# Reading a nanobody interface on a cupin domain

On one loop of this target sits a valine, a small greasy side chain that four residues of the starting nanobody already touch. The target is a cupin domain protein from Rhodobacterales. The binder is a nanobody, a single antibody domain that reaches its target mostly through three loops, CDR1, CDR2 and CDR3. Structures and outcomes alike here are a prediction model's reading of the interface; none was measured in a laboratory.

Target sequence: MNYAKIYSDPNGVSHFRDVEVSFSPSDFASKTNPVLKSVFLSSDAGFVSVPSGWDSGWHNSPGDGFAILLQGSVEIEVGDGQVRRFSSGEVWRSTDVAGRGHVSRVVSEEDALIYMTIITNPENKT

Starting nanobody: QVKLQQSGGGLVQPGGSLRLSCAASESIRRFINLGWYRQAPGNQRELVATIPSFEDTSYADSVKGRFTISRDNAKNTVYLQMNNLEPGDTAVYYCNLKIPLNILSSYDYWGQGTQVTVSS

In silico complex, binder last:
Amino acid sequence: MNYAKIYSDPNGVSHFRDVEVSFSPSDFASKTNPVLKSVFLSSDAGFVSVPSGWDSGWHNSPGDGFAILLQGSVEIEVGDGQVRRFSSGEVWRSTDVAGRGHVSRVVSEEDALIYMTIITNPENKT
Amino acid sequence: QVKLQQSGGGLVQPGGSLRLSCAASESIRRFINLGWYRQAPGNQRELVATIPSFEDTSYADSVKGRFTISRDNAKNTVYLQMNNLEPGDTAVYYCNLKIPLNILSSYDYWGQGTQVTVSS
């Protein structure tokens, strides 16, 4: 499983990077046939419905978070000029909390339905 | 709620140095971004330097190699060390601390502003 990560470089320009999710075994319900997990602690999460044709304008992410696209299609433009289109079942992560940011556009005829999270800052764990 | 108290600044000659401080009333570890901005008369406020929690420190091209942003978590303070100051660095400098509110929004706390004047 992979997701696109939006991040800012040291010049404040955002880019995409593909990230492979790292899974580890869990003995939830079965020790001999474990489920695989990759766990992120969240301080907030929820569903968002974004109207067809919506355009965010250039903005920064409110925090480190995942977006899981459940319905519709979203195009994201980043600071280096790259544009990626996301469809149902695809995931991106935004970490560009400062700098140029990115633009999100709903390009489907249907509204985009997204499950979003804000991940707890890893430095706060230590 | 969160209060930011800025200090430092003033009048310096070209080539001089200043250190700006921004003391927060709460732990600065709670914020996803710590930054310094500046605004000269008739211009828009511009980003100078920033420390995001999960990205590298970033600087405006005009200050790279001359300015250094840093943090002291024990004192809840953000600093801007400004070296080799030029007349073009004359502006009001603001510290900014950003915190997430929810999945769609964040909040920015701003310091009161500190004047830096580099004599021409």

Residues are counted sequentially along each chain. The valine is the target's Val97. In the starting design, binder residues Ile32 and Asn33 (CDR1), Phe54 (CDR2) and Lys98 (CDR3) all pack against it. Further along, binder Ile103 (CDR3) rests among the target's Asp44, Ala45, Gly46, Met116 and Thr117, while CDR2 reaches the target's Pro10 and Asn121. Each trial tests replacements on the working design, the best one so far.

## Trial 1: Tyr59→Phe with Asn102→Asp

Q: Does the Tyr59→Phe, Asn102→Asp variant hold on to the target more tightly?

A: Seemingly not; its predicted grip loosens. Tyr59, in CDR2, shares a backbone-to-backbone hydrogen bond with the target's Pro10, and Phe59 keeps only a faint contact there. Asn102, in CDR3, lightly touches the target's Asp44, Pro62 and Ile118; Asp102 loses the Pro62 contact. One likely factor is charge, since Asp102 places a second negative group near the target's Asp44. The two replacements came together, so neither can be blamed alone. The working design stays as it was.

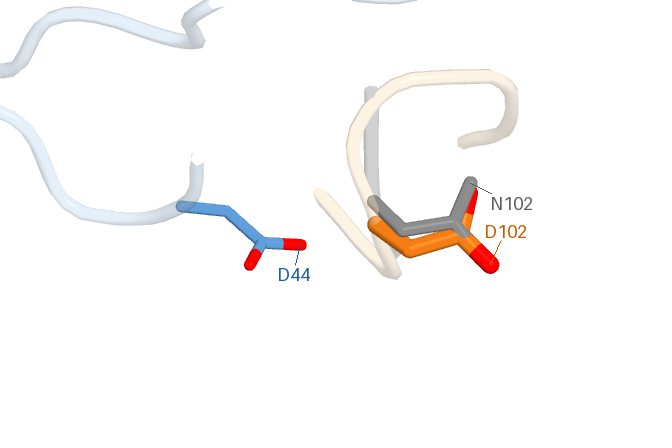
Close-up of Asn102→Asp near the target's Asp44, with the old side chain in gray, the new one in orange and the target in blue. Here and below, any dashes link polar atoms that lie close in one sampled model; only those that persist from model to model count as bonds in the text.

## Trial 2: Ser53→Gly

Q: How would you describe the impact of Ser53→Gly on binding?

A: Negative, most likely; the variant is predicted to bind less well. Ser53 lies in CDR2, where it hydrogen-bonds to the target's Asn121. Glycine has no side chain to offer in return, and the model no longer places this part of the interface reliably. Losing a polar partner for a polar asparagine is a reasonable explanation. Ser53 is kept.

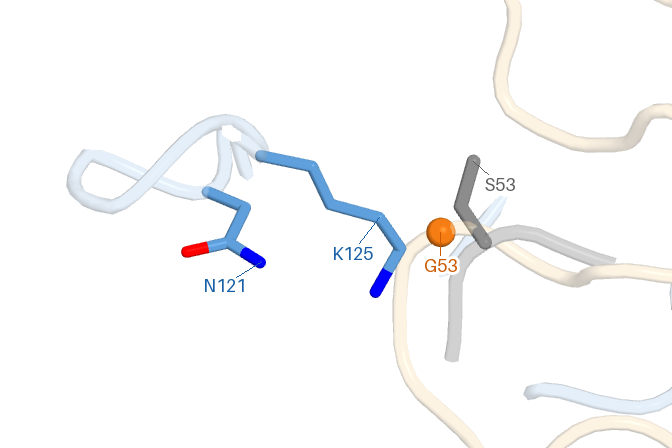
Close-up of Ser53→Gly with the target's Asn121 and Lys125.

## Trial 3: Asn33→Phe with Ile103→Lys

Q: Tell me whether Asn33→Phe with Ile103→Lys leaves the binder binding the target better or worse than the working design.

A: Worse, and by a large margin, according to the prediction. Asn33 (CDR1) packs on the target's Val97. Ile103 (CDR3) packs on the target's Asp44, Ala45, Gly46, Met116 and Thr117, and its backbone hydrogen-bonds to Asp44. With both replaced, the model finds no dependable arrangement at either position. Lysine probably suits this largely nonpolar patch poorly because it brings a charge, but the pair cannot be separated. Neither replacement is carried forward.

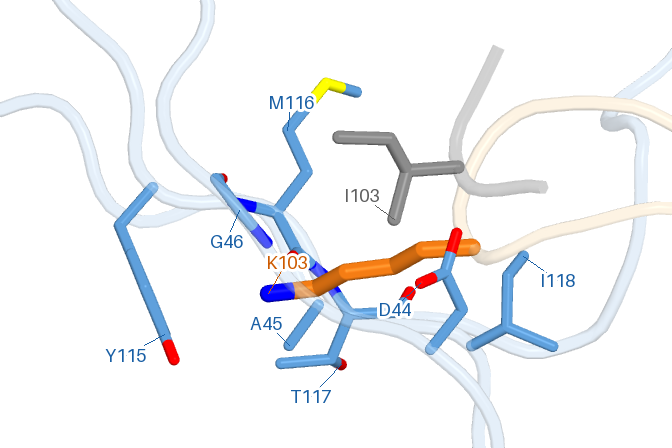
Close-up of Ile103→Lys, laid onto the earlier design's pose, with target residues including Asp44, Ala45, Met116 and Thr117.

## Trial 4: Ile32→Val with Asp108→His

Q: Does the Ile32→Val, Asp108→His variant hold on to the target more tightly?

A: Seemingly yes; a plain gain is predicted. Ile32, in CDR1, packs on the target's Val97; Val32 keeps that contact and adds the target's Gly63. Position 108, near the end of CDR3, has no steady contact with the target before or after. Elsewhere, binder Lys98 now hydrogen-bonds to the backbone of the target's Ser61 and packs on its Pro62. Valine stays nonpolar beside a nonpolar partner, which may help, though the credit cannot be divided. Both replacements join the working design.

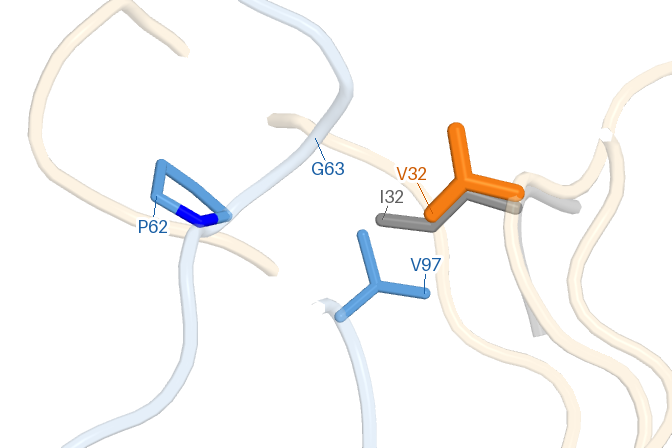
Close-up of Ile32→Val with the target's Pro62, Gly63 and Val97.

## Trial 5: Ile103→Pro with Ser106→Pro

Q: How would you describe the impact of Ile103→Pro with Ser106→Pro on binding?

A: Negative, most likely, and the predicted loss is large. Both positions are in CDR3. Ile103 fills the patch around the target's Ala45 and Met116 and holds Asp44 through its backbone, while Ser106 packs on the target's Pro62. After the change, the model has no trustworthy placement for either residue. Proline is rigid, so two of them may keep the loop from taking its earlier shape. Which one does more harm is unknown, and both are dropped.

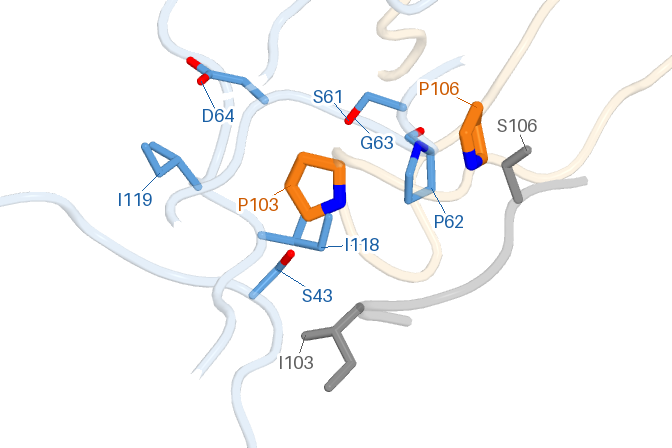
Close-up of Ile103→Pro and Ser106→Pro, laid onto the earlier design's pose, with target residues including Pro62, Gly63 and Ile118.

## Trial 6: Asn33→Ser with Ser105→Gly

Q: Tell me whether Asn33→Ser with Ser105→Gly leaves the binder binding the target better or worse than the working design.

A: Worse; the model predicts a large drop. Asn33 (CDR1) packs on the target's Val97, and Ser105 (CDR3) only grazes the target's Pro62. Neither new residue is placed with confidence. Serine is smaller than asparagine and may cover Val97 less well, but this trial alone cannot separate it from the glycine. The working design is unchanged.

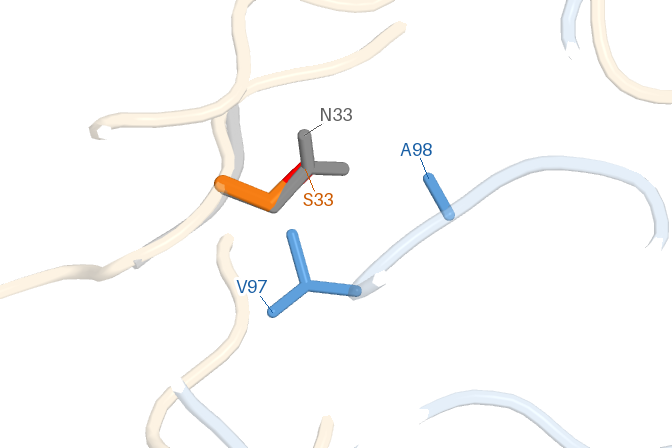
Close-up of Asn33→Ser, laid onto the earlier design's pose, with the target's Val97 and Ala98.

## Trial 7: Ser58→Val with Ser105→Gly

Q: Does the Ser58→Val, Ser105→Gly variant hold on to the target more tightly?

A: Seemingly not; the predicted grip loosens. Ser58, in CDR2, packs on the target's Pro10. Val58 keeps that and also packs on the target's Asn11 and Gly12, while Gly105 touches Pro62 as lightly as Ser105 did. The contacts therefore don't explain the loss. The comparison still teaches something: the same glycine appeared in the previous trial, where the drop was larger, which points some suspicion at Ser33 there. Neither replacement is kept.

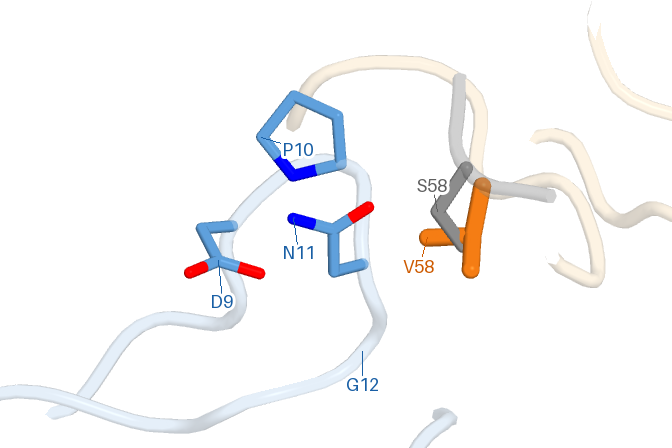
Close-up of Ser58→Val with the target's Asp9, Pro10, Asn11 and Gly12.

## Trial 8: Arg30→Lys with Ser106→Ala

Q: How would you describe the impact of Arg30→Lys with Ser106→Ala on binding?

A: Positive, most likely; the variant is predicted to bind better. Position 30, in CDR1, has no steady target contact with either residue, and both carry a positive charge. In CDR3, Ala106 packs on the target's Pro62 just as Ser106 did. Alanine lacks serine's polar group, which may suit a proline neighbor, but the two changes are not isolated. Both are carried forward.

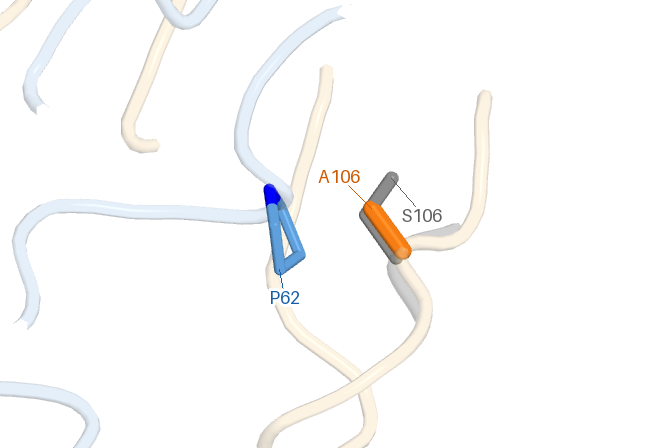
Close-up of Ser106→Ala with the target's Pro62.

## Trial 9: Asn102→Phe with Ile103→Val

Q: Tell me whether Asn102→Phe with Ile103→Val leaves the binder binding the target better or worse than the working design.

A: Worse, with a large predicted loss. These CDR3 neighbors differ in role: Asn102 lightly touches the target's Asp44, Pro62 and Ile118, while Ile103 packs closely around Ala45 and Met116. The model loses a reliable pose for both. Phenylalanine is much bulkier than asparagine, and valine slightly smaller than isoleucine, so either could upset the fit. Asn102 and Ile103 remain.

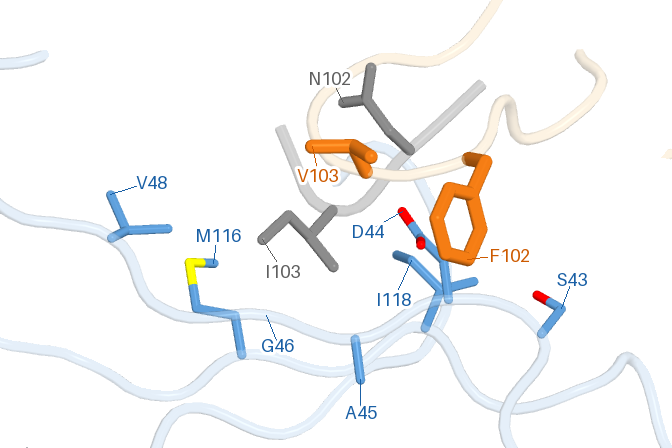
Close-up of Asn102→Phe and Ile103→Val, laid onto the earlier design's pose, with target residues including Asp44, Ala45, Met116 and Ile118.

## Trial 10: Val32→Thr

Q: Does the Val32→Thr variant hold on to the target more tightly?

A: Seemingly not; its grip is predicted to loosen. In CDR1, Thr32 packs on the same target residues as Val32, Gly63 and Val97. The two side chains are close in size, so polarity is the likelier issue: threonine sets a hydroxyl group in a mostly nonpolar spot. Val32 stays.

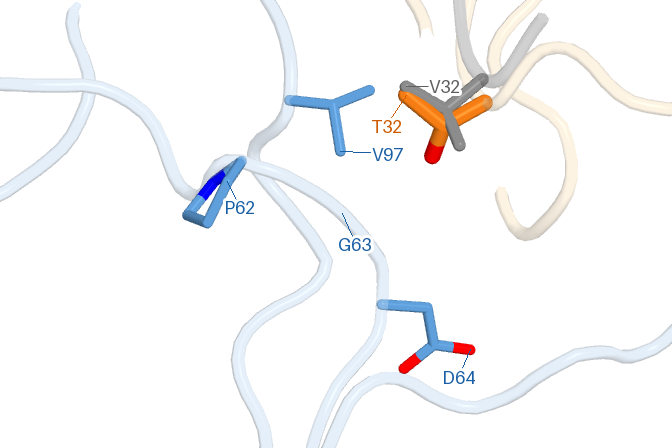
Close-up of Val32→Thr with the target's Pro62, Gly63, Asp64 and Val97.

## Trial 11: Asn102→His

Q: How would you describe the impact of Asn102→His on binding?

A: Negative, most likely, and the predicted drop is large. This replacement stands alone, so the loss belongs to it. Asn102 makes only light contact with the target's Asp44, Pro62 and Ile118, yet with His102 the model cannot settle the interface. Histidine's ring is larger than asparagine's side chain and may not fit. Asn102 is retained.

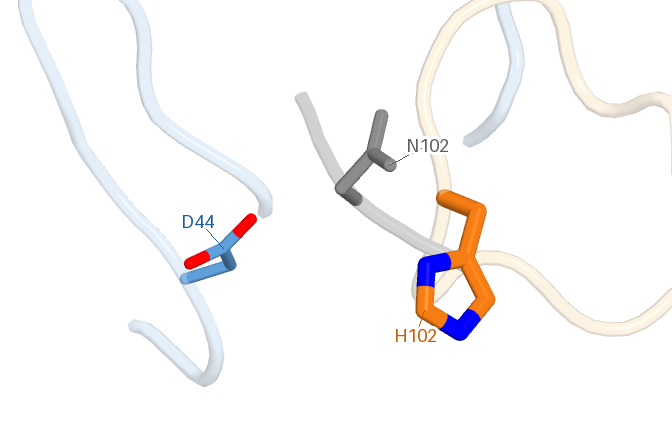
Close-up of Asn102→His, laid onto the earlier design's pose, with the target's Asp44.

## Trial 12: Val32→Ala with Pro52→Ser

Q: Tell me whether Val32→Ala with Pro52→Ser leaves the binder binding the target better or worse than the working design.

A: Worse, by a large predicted margin. Ala32 (CDR1) has only weak contact with the target's Pro62, Gly63 and Val97, where Val32 packed firmly on the last two. Position 52 (CDR2) grazes Val97 either way. Nearby, binder Glu55 loses its contacts with the target's Tyr7 and Thr95, while Ser53 gains a backbone hydrogen bond to Asn121. Alanine's smaller size plausibly costs contact, but Ser52 may share the blame. Both are discarded.

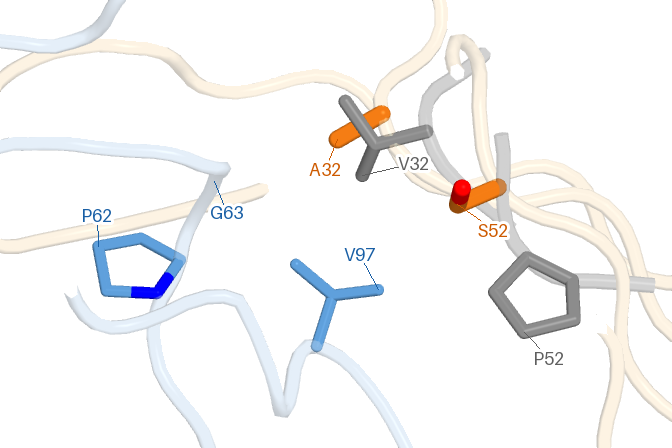
Close-up of Val32→Ala and Pro52→Ser with the target's Pro62, Gly63 and Val97.

## Trial 13: Tyr59→Leu with Pro100→Val

Q: Does the Tyr59→Leu, Pro100→Val variant hold on to the target more tightly?

A: Seemingly not; its predicted grip stays similar. Leu59 (CDR2) gives up the backbone bond to the target's Pro10 for light touches on Pro10 and Asn11. Val100 (CDR3) keeps the target's Ile118 but loses Pro62. Meanwhile binder Asp61 gains a hydrogen bond to Asn11, which may offset some of the losses. With no predicted gain, neither replacement is adopted.

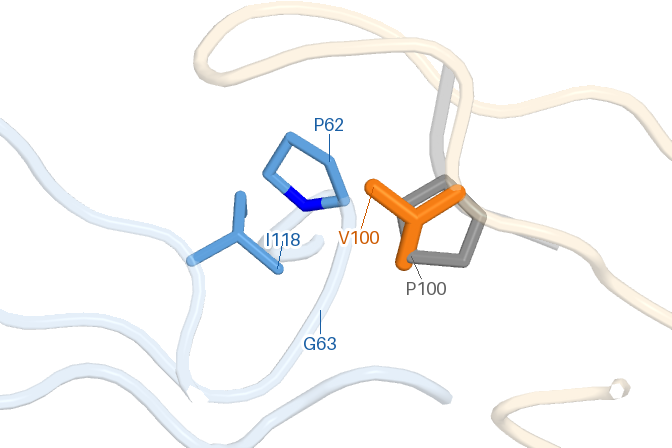
Close-up of Pro100→Val with the target's Pro62, Gly63 and Ile118.

## Trial 14: Phe31→Leu

Q: How would you describe the impact of Phe31→Leu on binding?

A: Negative, most likely, with a large predicted loss. Phe31 is in CDR1 but has no steady contact with the target, so the contacts don't explain the result. Its aromatic ring may instead help support the binder's own loop, something leucine might do less well. Phe31 is kept.

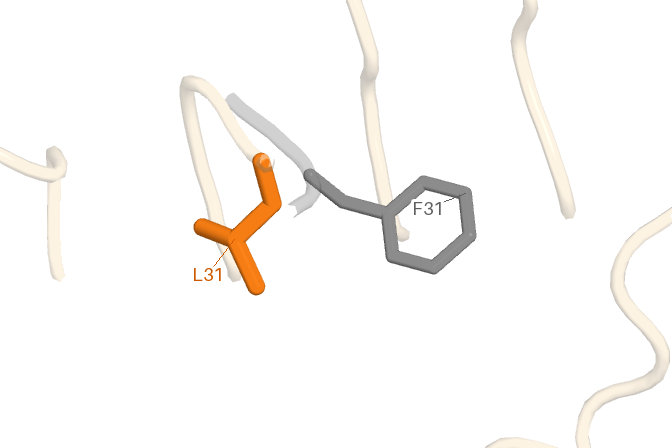
Close-up of Phe31→Leu, with no target residue near enough to be drawn.

## Trial 15: Lys98→Leu

Q: Tell me whether Lys98→Leu leaves the binder binding the target better or worse than the working design.

A: Better, and the predicted gain is large. Lys98, in CDR3, hydrogen-bonds to the backbone of the target's Ser61 and Val97 and packs on Pro62. Leu98 gives all that up and packs on Val97 instead. A nonpolar side chain probably suits the valine better than a charged one. Around it, binder Tyr37 gains a hydrogen bond to the backbone of the target's Gly99, and Leu47 packs on Asn11, though Glu55 loses its hold on Tyr7 and its hydrogen bond to Thr95. Leu98 joins the working design.

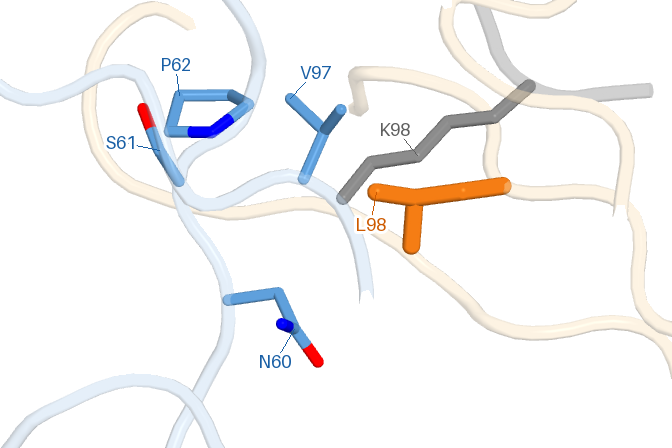
Close-up of Lys98→Leu with the target's Asn60, Ser61, Pro62 and Val97.

## The best design

The last working design is the best overall, and is predicted to bind far better than the start. It carries Arg30→Lys, Ile32→Val, Lys98→Leu, Ser106→Ala and Asp108→His. In its modelled interface, His108 now hydrogen-bonds to the target's Asn60.

Final nanobody: QVKLQQSGGGLVQPGGSLRLSCAASESIRKFVNLGWYRQAPGNQRELVATIPSFEDTSYADSVKGRFTISRDNAKNTVYLQMNNLEPGDTAVYYCNLLIPLNILSAYHYWGQGTQVTVSS

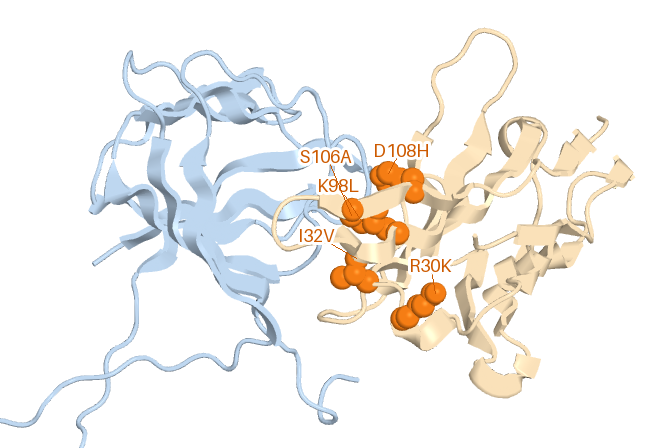
The whole final complex, target in pale blue and binder in pale orange, with the side chains that differ from the start as orange spheres.

## What this target wants from a binder

The predictions favor a nonpolar surface over the target's Val97. At binder position 98 leucine is preferred to lysine, and at position 32 valine is preferred to threonine; alanine also fared badly there, though alongside another change. Asn33 is best left alone, since both variants that altered it did much worse, each time with a partner replacement.

In CDR3, keep Ile103 against the target's Ala45, Met116 and Thr117. Lysine, proline and valine all appeared in much weaker variants, though never alone. Keep Asn102 beside it: histidine alone was heavily penalized, and aspartate and phenylalanine did no better in pairs. Near the target's Pro62, alanine at position 106 looks favorable, with its share of the gain unproven.

In CDR2, keep a polar side chain at position 53 for the target's Asn121. Finally, avoid treating a residue without target contacts as free to change: Phe31 touches nothing steadily, yet the predictions strongly favor keeping it.